Edits to a nanobody modelled against a Nocardioides MarR family regulator

Target, a MarR family transcriptional regulator from Nocardioides sp.: MVNASGSVTEVTEVDEVTELASDLVTRAARLVRELRRRLDLPAGIRVLSVLDEFGPSTVTQLATAYSCSQPTMTGLVNQLLEQDWATKEPHPTDTRASLVVATSAGAAALARARRLNGEAIRARLEQHPSLTTEELRTTVTVLRELLAVPVPEDYE

Starting nanobody: QVQLVETGGGLVQTGGSLRLSCKASGRTSELRAMGWFRQAPGKERDFVAKIWPRSGYTTYADSVKGRFTISRDNASNMVYLLMNNLKPEDTAVYYCAAQSRIATPDWTPEDVDYWGQGTQVTVSS

This is the structural model for those sequences.
């Protein structure tokens, strides 16, 4: 099935690594979506995750990191403020801006949400006929290491 | 599995300056914040300064504001503490600290996941 140009072979010959990587993303996305639906976690939890990654942030910075509009993020931040999961602090160099800062209660809420996710996965493992803790450990290691690789700045 | 290594401690006269360095190695992508604590003889470890490397946001203990500056170099996983106008009460072992969990701006030793071995800073009168 090899053509003179090799085009058919190249089109149909997606290497195994690329197929596995694509499948990883597809299945991970499905898993996360199913967990969100099952656990019905507050929308503010995802904003707390952004604050966890970046620390104190403006609403504009949060909107960019979360990939939503600024009015949408303002609404989410207001929910965090109402629950005392975040506060606003003065921006150190821009007096017209405020920083959204997670509170101890917000940190606890994020930790609880992450624990609930873990418990749901643990329950699935206990019901599965053959999956092992070692296989879970390998999966977590792979994800952690992939996320540690910087995106190449020179890639065009 | 993060290792922190401090350098830059030493003896300095009152009013002098030192720069401490901390290199993080290992699984550093999980770190949320890095910073410094210090421990004077017979005292508890006290917060000094904190930085979130992703955003560059910093916080300081009141006793060091205006004199100390924390900064980072993300390419090298380095965090620095520039200490100016040093006073005898700044004498302590300085520890690099890192946290992989979400943290409020207020840091206590219980919030820290990784510690360096410490470097002595002595400020003589």
């Amino acid at each position: 099935m090899v053509n003179a140009s090799g085009s058919v072979t190249e089109v149909t010959e997606v290497d195994e690594v690329t197929e596995l990587a694509s499948d990883l993303v597809t299945r991970a996305a499905r898993l996360v979506r199913e967990l969100r639906r099952r656990l019905d976690l507050p929308a503010g939890i995802r904003v707390l995750s952004v604050l966890d990654e970046f620390g104190p942030s403006t609403v504009t910075q949060l909107a960019t990191a979360y990939s939503c509009s600024q009015p949408t993020m303002t609404g989410l931040v207001n929910q965090l403020l109402e629950q005392d999961w975040a506060t606003k602090e003065p921006h150190p160099t821009d007096t017209r801006a405020s920083l959204v800062v997670a509170t101890s209660a917000g940190a606890a809420a994020l930790a609880r949400a992450r624990r609930l996710n873990g418990e749901a996965i643990r329950a699935r493992l206990e019901q599965h006929p053959s999956l092992t803790t070692e296989e879970l450990r390998t999966t977590v290691t792979v994800l952690r290491e992939l996320l540690a690789v910087p995106v190449p700045e020179d890639y065009e | 599995q993060v290792q922190l290594v401090e350098t830059g401690g030493g003896l300095v006269q009152t009013g002098g300056s030192l720069r401490l360095s901390c290199k993080a190695s290992g699984r550093t992508s999980e770190l949320r914040a890095m910073g410094w604590f210090r421990q004077a003889p017979g005292k508890e470890r006290d917060f000094v300064a904190k930085i979130w490397p992703r955003s560059g946001y910093t916080t300081y203990a009141d006793s060091v504001k205006g004199r100390f500056t924390i900064s980072r170099d993300n390419a090298s996983n380095m965090v620095y503490l520039l200490m100016n106008n040093l006073k005898p009460e700044d004498t302590a072992v300085y520890y690099c600290a890192a946290q992989s969990r979400i943290a409020t701006p207020d840091w206590t030793p219980e919030d820290v996941d990784y510690w360096g071995q410490g470097t002595q800073v002595t400020v003589s009168s």

The site spanned helices, strands and loops of the target. Binder CDR1 met target Asp52 and Arg144, CDR2 lay along target Glu53 to Pro56, and CDR3 reached target Val101, Ala107 and Leu110. Residues are numbered sequentially along each chain, without an antibody numbering scheme. All structures and outcomes were computed, and none was confirmed by experiment. Each design was made from, and compared with, the best so far, called the baseline.

1. The model suggested that S100A with T104V left affinity about where it was. Binder position 100 had no stable target contact as serine or alanine. Binder Thr104 had rested against target Thr103 and Ser104, whereas the similarly shaped valine only grazed that area. Neither edit was kept.

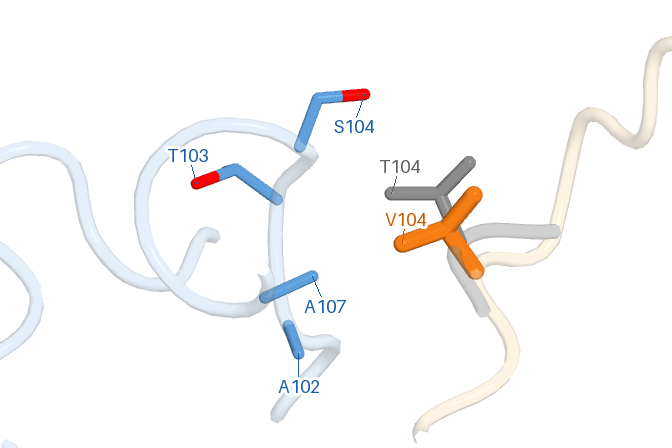
T104V beside target Ala102, Thr103, Ser104 and Ala107, with the old side chain gray, the new one orange and target residues blue. Only one of the repeated predictions is pictured each time, with dashes for its possible hydrogen bonds; a bond that most other predictions lack is treated as absent in the text.

2. With E30T and W52I, predicted affinity worsened greatly, and the binder could not be placed reliably. Binder Glu30 had formed a salt bridge with target Arg144, and binder Trp52 had covered target Phe54, Gly55 and Pro56. Losing either the charge or the broad ring could have been responsible.

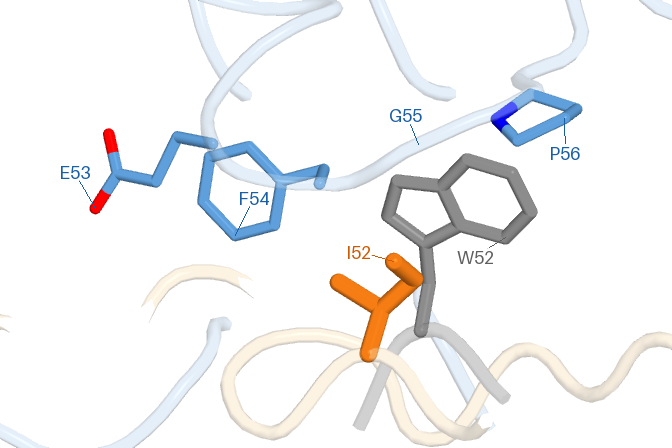
W52I beside target Glu53, Phe54, Gly55 and Pro56.

3. Relative to the baseline, R54Y with T104S lowered predicted affinity, and the binding position became uncertain. Tyrosine could not reproduce the salt bridge from binder Arg54 to target Glu53, and serine offered less surface to target Thr103 and Ser104. Either may have mattered.

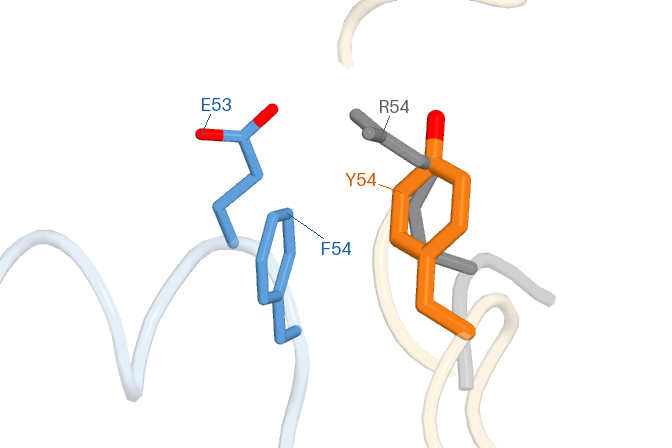
R54Y beside target Glu53 and Phe54.

4. The model indicated that S55W with R101H left affinity essentially unchanged. Binder Ser55 had hydrogen-bonded to the backbone of target Phe54; tryptophan instead lay against target Phe54, Ser57 and Gln61, hydrogen-bonding to Ser57. Binder Tyr57 gained a hydrogen bond to target Gln61, but binder Arg54 lost its salt bridge, so gains and losses may have cancelled. Binder His101, like the arginine, only brushed target Asp52. The baseline stood.

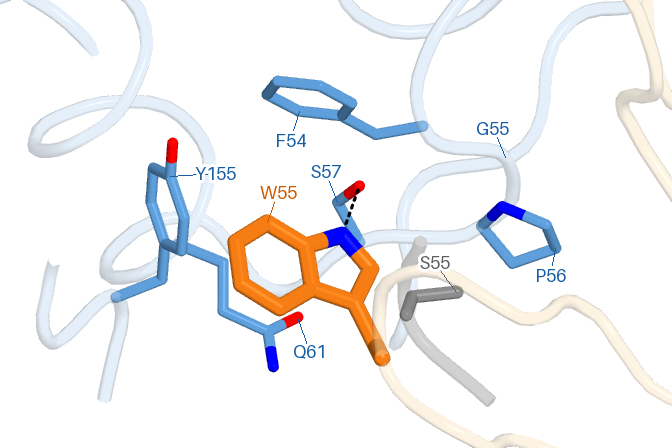
S55W beside target Phe54, Pro56, Ser57 and Gln61.

5. With S55N and I102L, predicted affinity improved. Binder Asn55 hydrogen-bonded to the backbone of target Pro56 as well as Phe54. Binder Leu102 kept isoleucine's backbone hydrogen bond to target Asp52 and its contacts with target Ala107 and Leu110, and also reached target Leu51 and Ala102. Binder Arg32 gained a hydrogen bond to the Asp52 backbone. Both the amide's reach and fuller hydrophobic packing plausibly helped, and this design became the baseline.

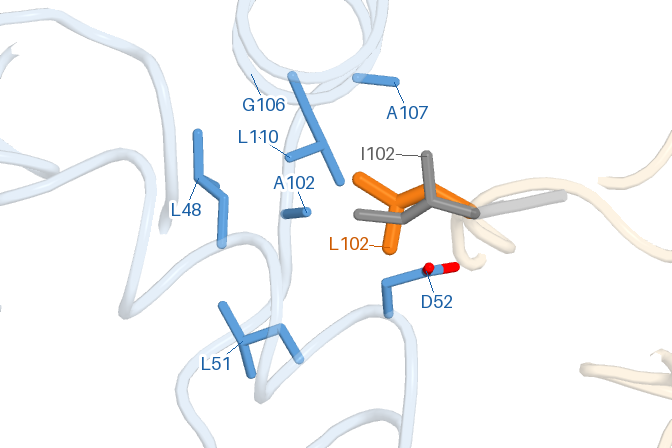
I102L among target Leu48, Leu51, Asp52, Ala102, Ala107 and Leu110.

6. Against the new baseline, N55I with Y57F sharply lowered predicted affinity and gave no dependable complex. An isoleucine side chain could not make the hydrogen bonds of binder Asn55. Phenylalanine kept the ring that binder Tyr57 had laid against target Pro56, Pro92 and Leu99, but lacked its hydroxyl. The two effects could not be separated.

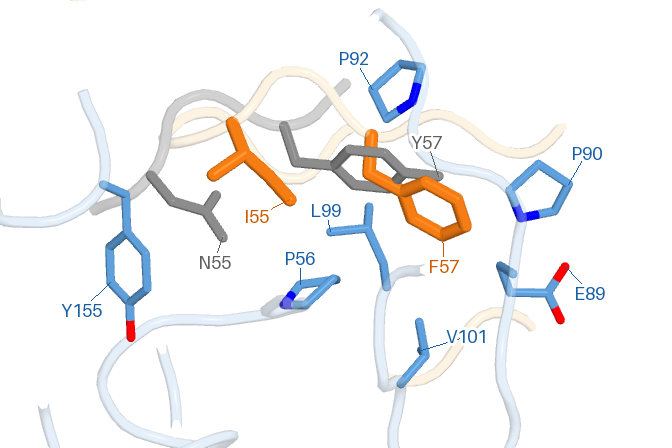
Y57F and N55I near target Pro56, Glu89, Pro92 and Leu99.

7. The model suggested that S29F with N55R left affinity lower than before. Binder Ser29 had touched target Ala148, whereas phenylalanine leaned on target Arg144. Binder Arg55 exchanged asparagine's bonds to the target backbone for hydrogen bonds to target Ser57 and Gln61. Neither edit was retained.

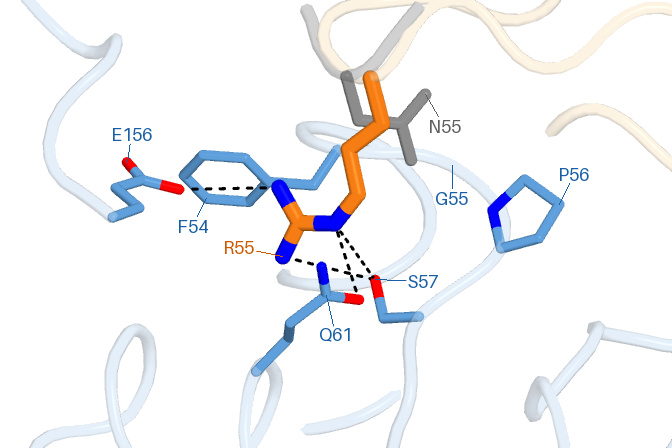
N55R beside target Phe54, Pro56, Ser57 and Gln61.

8. With S29H and N55R, predicted affinity was roughly maintained. Binder His29 preserved serine's contact with target Ala148, and binder Arg55 again hydrogen-bonded to target Ser57. Since only position 29 differed from design 7, that loss probably came from Phe29, perhaps through crowding at target Arg144. The baseline was unchanged.

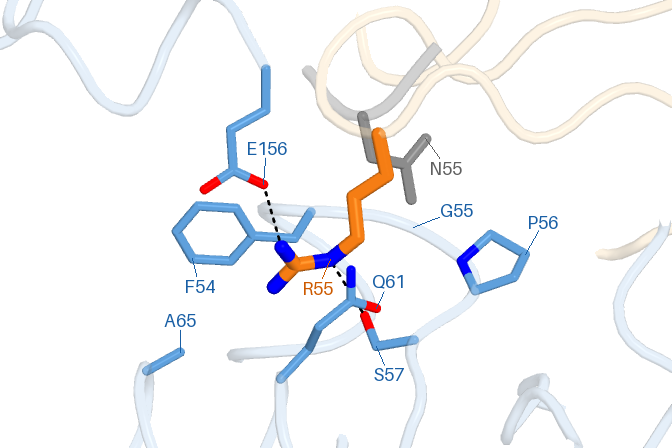
N55R near target Phe54, Ser57, Gln61 and Ala65.

9. Compared with the baseline, S29R with T104S lowered predicted affinity. Binder Arg29 only skimmed target Ala148, and binder Arg27 lost its packing against target Arg144, possibly because positive charge had accumulated there. Serine at binder position 104 loosened threonine's contact with target Thr103, offering another explanation.

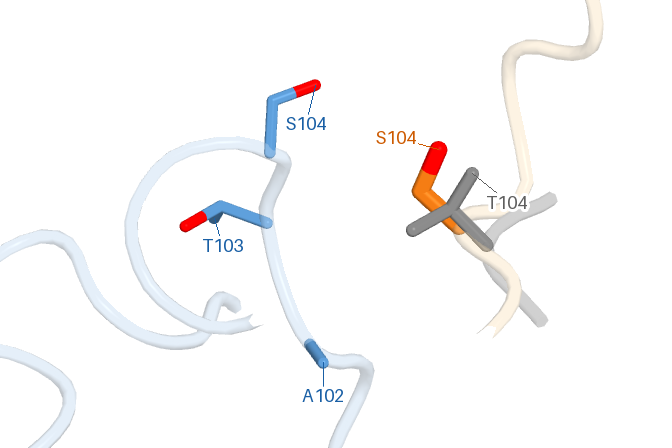
T104S beside target Ala102, Thr103 and Ser104.

10. The model indicated that R27G with N55D left affinity far lower, with no trustworthy placement. Binder Arg27 had rested against target Arg144 despite their like charges, and glycine removed that side chain. Aspartate at binder position 55 lacked the hydrogen-bond donor that asparagine had presented to the target backbone. Either change could have unsettled the interface.

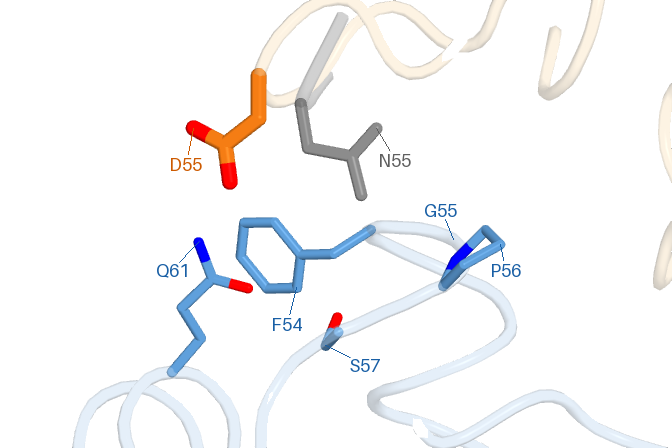
N55D, laid onto the earlier design's pose, beside target Phe54, Gly55, Pro56 and Ser57.

11. With R27S and R32Y, predicted affinity worsened greatly, and the binding mode was unresolved. Binder Arg32 had held target Asp52 by a salt bridge and a hydrogen bond to its backbone, and neutral tyrosine could not replace the charge. This seemed a likely cause, although binder Arg27 had also been removed, as in design 10.

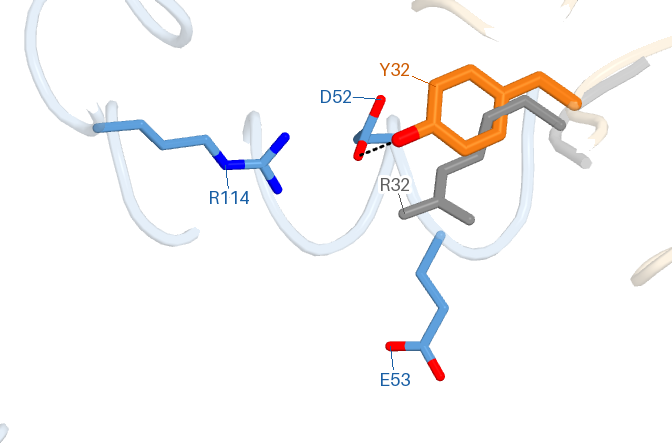
R32Y beside target Asp52, Glu53 and Arg114.

12. Relative to the baseline, R54E with N55Q lowered predicted affinity by a wide margin. Binder Glu54 lost arginine's salt bridge to target Glu53 and made only glancing contact with target Phe54, consistent with repulsion between acids. Binder Gln55, longer than asparagine, hydrogen-bonded to target Gln61 instead of the loop backbone.

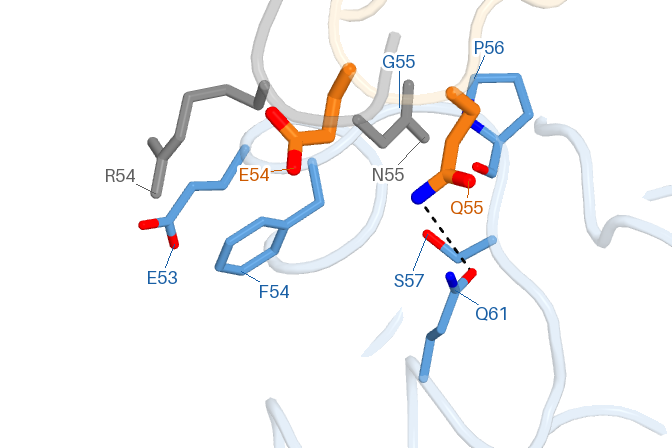
N55Q and R54E near target Glu53, Phe54, Pro56 and Gln61.

13. The model suggested that N55E with P105A left affinity lower. Binder Glu55 made no lasting contact, and binder Arg54 lost its salt bridge to target Glu53. Binder Ala105 stayed against target Val101 and, having the backbone NH that proline lacks, formed a main-chain hydrogen bond with target Ala102. The CDR2 losses apparently outweighed that gain.

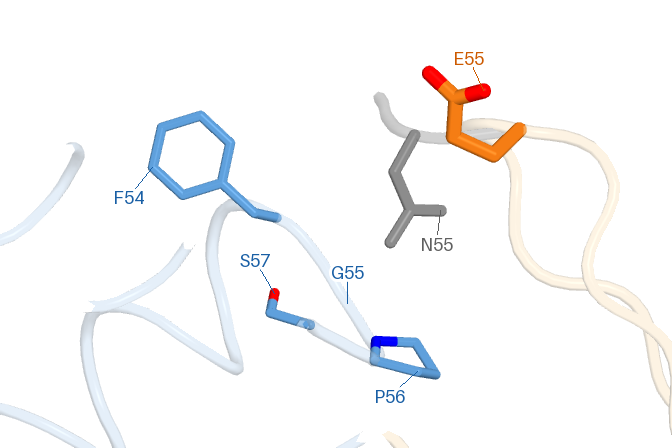
N55E beside target Phe54, Gly55, Pro56 and Ser57.

14. With R101K and L102W, predicted affinity worsened. Binder Lys101 lost arginine's faint contact with target Asp52. Binder Trp102 kept leucine's packing partners and added target Leu48, but lost the backbone hydrogen bond to Asp52. The indole may have been too bulky, though the contacts alone did not settle the cause.

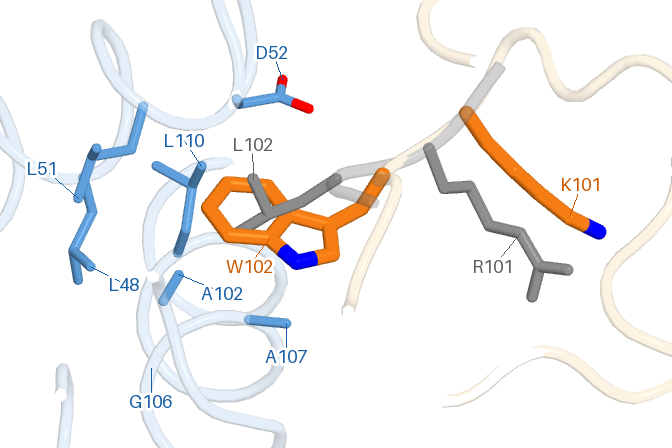
L102W and R101K near target Leu48, Leu51, Asp52, Ala107 and Leu110.

15. Against the baseline, R32G with Y57G steeply lowered predicted affinity, and the model found no convincing arrangement. The glycines removed both the binder's salt bridge to target Asp52 and its ring against target Pro56, Pro92 and Leu99. Added loop flexibility may also have contributed.

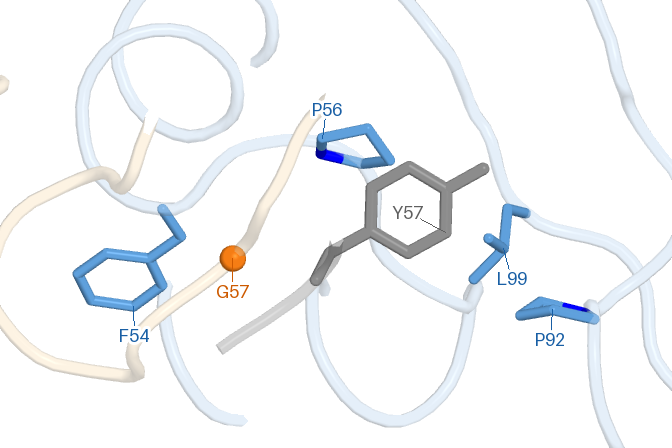
Y57G beside target Phe54, Pro56, Pro92 and Leu99.

16. The model indicated that L102F with T104V left affinity higher than before. Binder Phe102 added target Leu48 to leucine's partners and gave up the backbone hydrogen bond to target Asp52. Tryptophan had done the same, so the smaller ring perhaps simply fitted better. Binder Val104 met target Ala102 as well as Thr103, while binder Tyr57 slipped from target Pro92. The neutral design 1, which included T104V, pointed toward Phe102 without isolating it. Both edits entered the baseline.

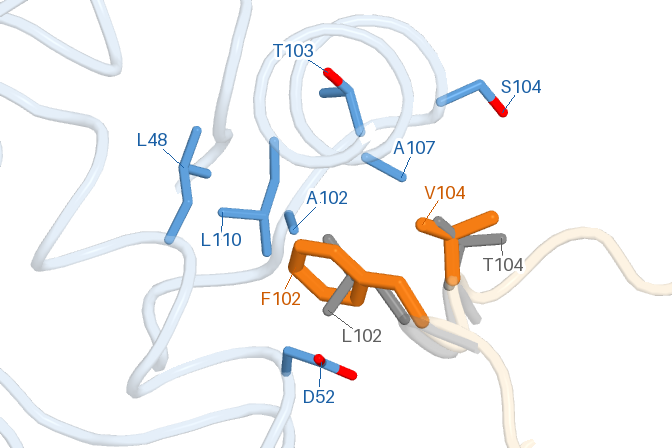
L102F and T104V among target Leu48, Asp52, Ala102, Thr103, Ala107 and Leu110.

17. With S29M and P105R, predicted affinity improved. Binder position 29 had no persistent target contact in this baseline or as methionine. Binder Arg105 traded proline's contact with target Val101 for a salt bridge to target Glu89. That charge pair was the likelier explanation, although neither edit was tried alone. Both were carried forward.

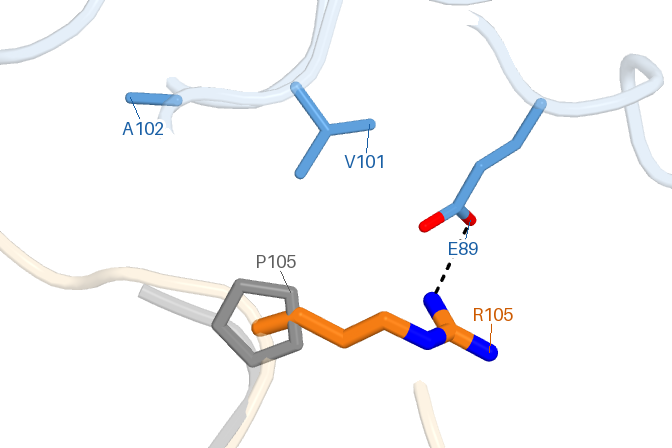
P105R beside target Glu89, Val101 and Ala102.

18. Relative to that baseline, E30N with Y57R greatly lowered predicted affinity and left the binder's placement in doubt. Asparagine removed the charge that paired binder Glu30 with target Arg144. Arginine at binder position 57 was probably a poor match for the nonpolar surface of target Pro56, Pro92 and Leu99. The baseline was retained.

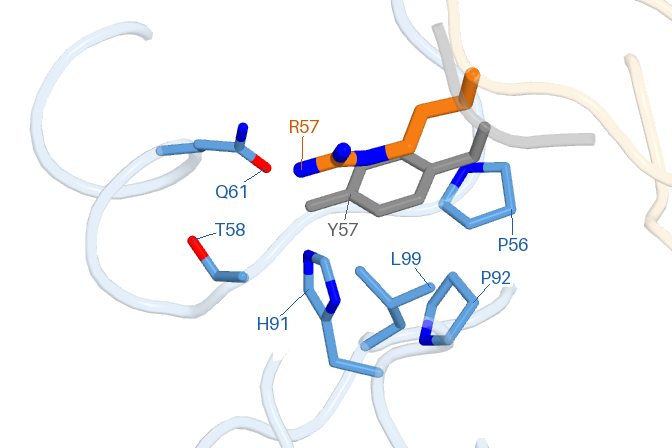
Y57R near target Pro56, Gln61, Pro92 and Leu99.

Design 17 was the best overall, carrying S29M, S55N, I102F, T104V and P105R relative to the start. It was predicted to bind far better than the starting nanobody, with moderate confidence in the modelled interface.

Final nanobody: QVQLVETGGGLVQTGGSLRLSCKASGRTMELRAMGWFRQAPGKERDFVAKIWPRNGYTTYADSVKGRFTISRDNASNMVYLLMNNLKPEDTAVYYCAAQSRFAVRDWTPEDVDYWGQGTQVTVSS

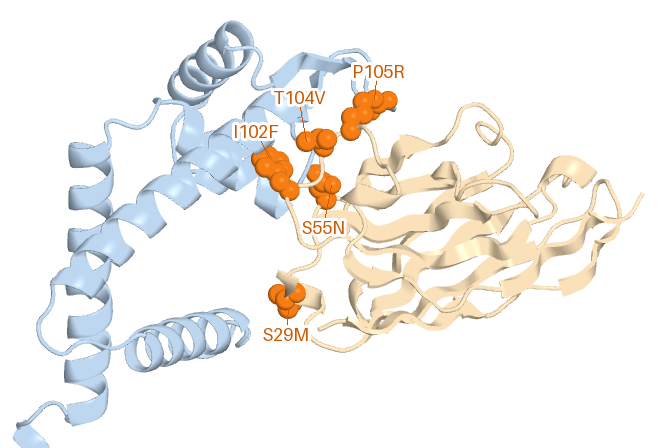
The final complex, with the target pale blue, the binder pale orange and side chains that differ from the start as orange spheres.

Because edits came in pairs, single-residue preferences remained inferences. The predictions favored a hydrophobic core with complementary charges around it. Binder position 102 was best served by phenylalanine, among target Leu48, Leu51, Ala102, Ala107 and Leu110, with binder Val104 alongside. Binder Trp52 and Tyr57 supplied aromatic cover around target Pro56. Binder Arg32, Arg54 and Arg105 paired with target Asp52, Glu53 and Glu89, respectively, and binder Glu30 with target Arg144. At binder position 55, asparagine suited the target's loop backbone, although tryptophan and arginine could be tolerated.

The predictions disfavored designs that replaced binder Glu30, Arg32, Trp52, Arg54 or Tyr57, and also those that replaced Arg27, despite its like-charged neighbor on the target. They likewise argued against acids at binder positions 54 and 55, tryptophan at 102, serine at 104, and phenylalanine or arginine at 29.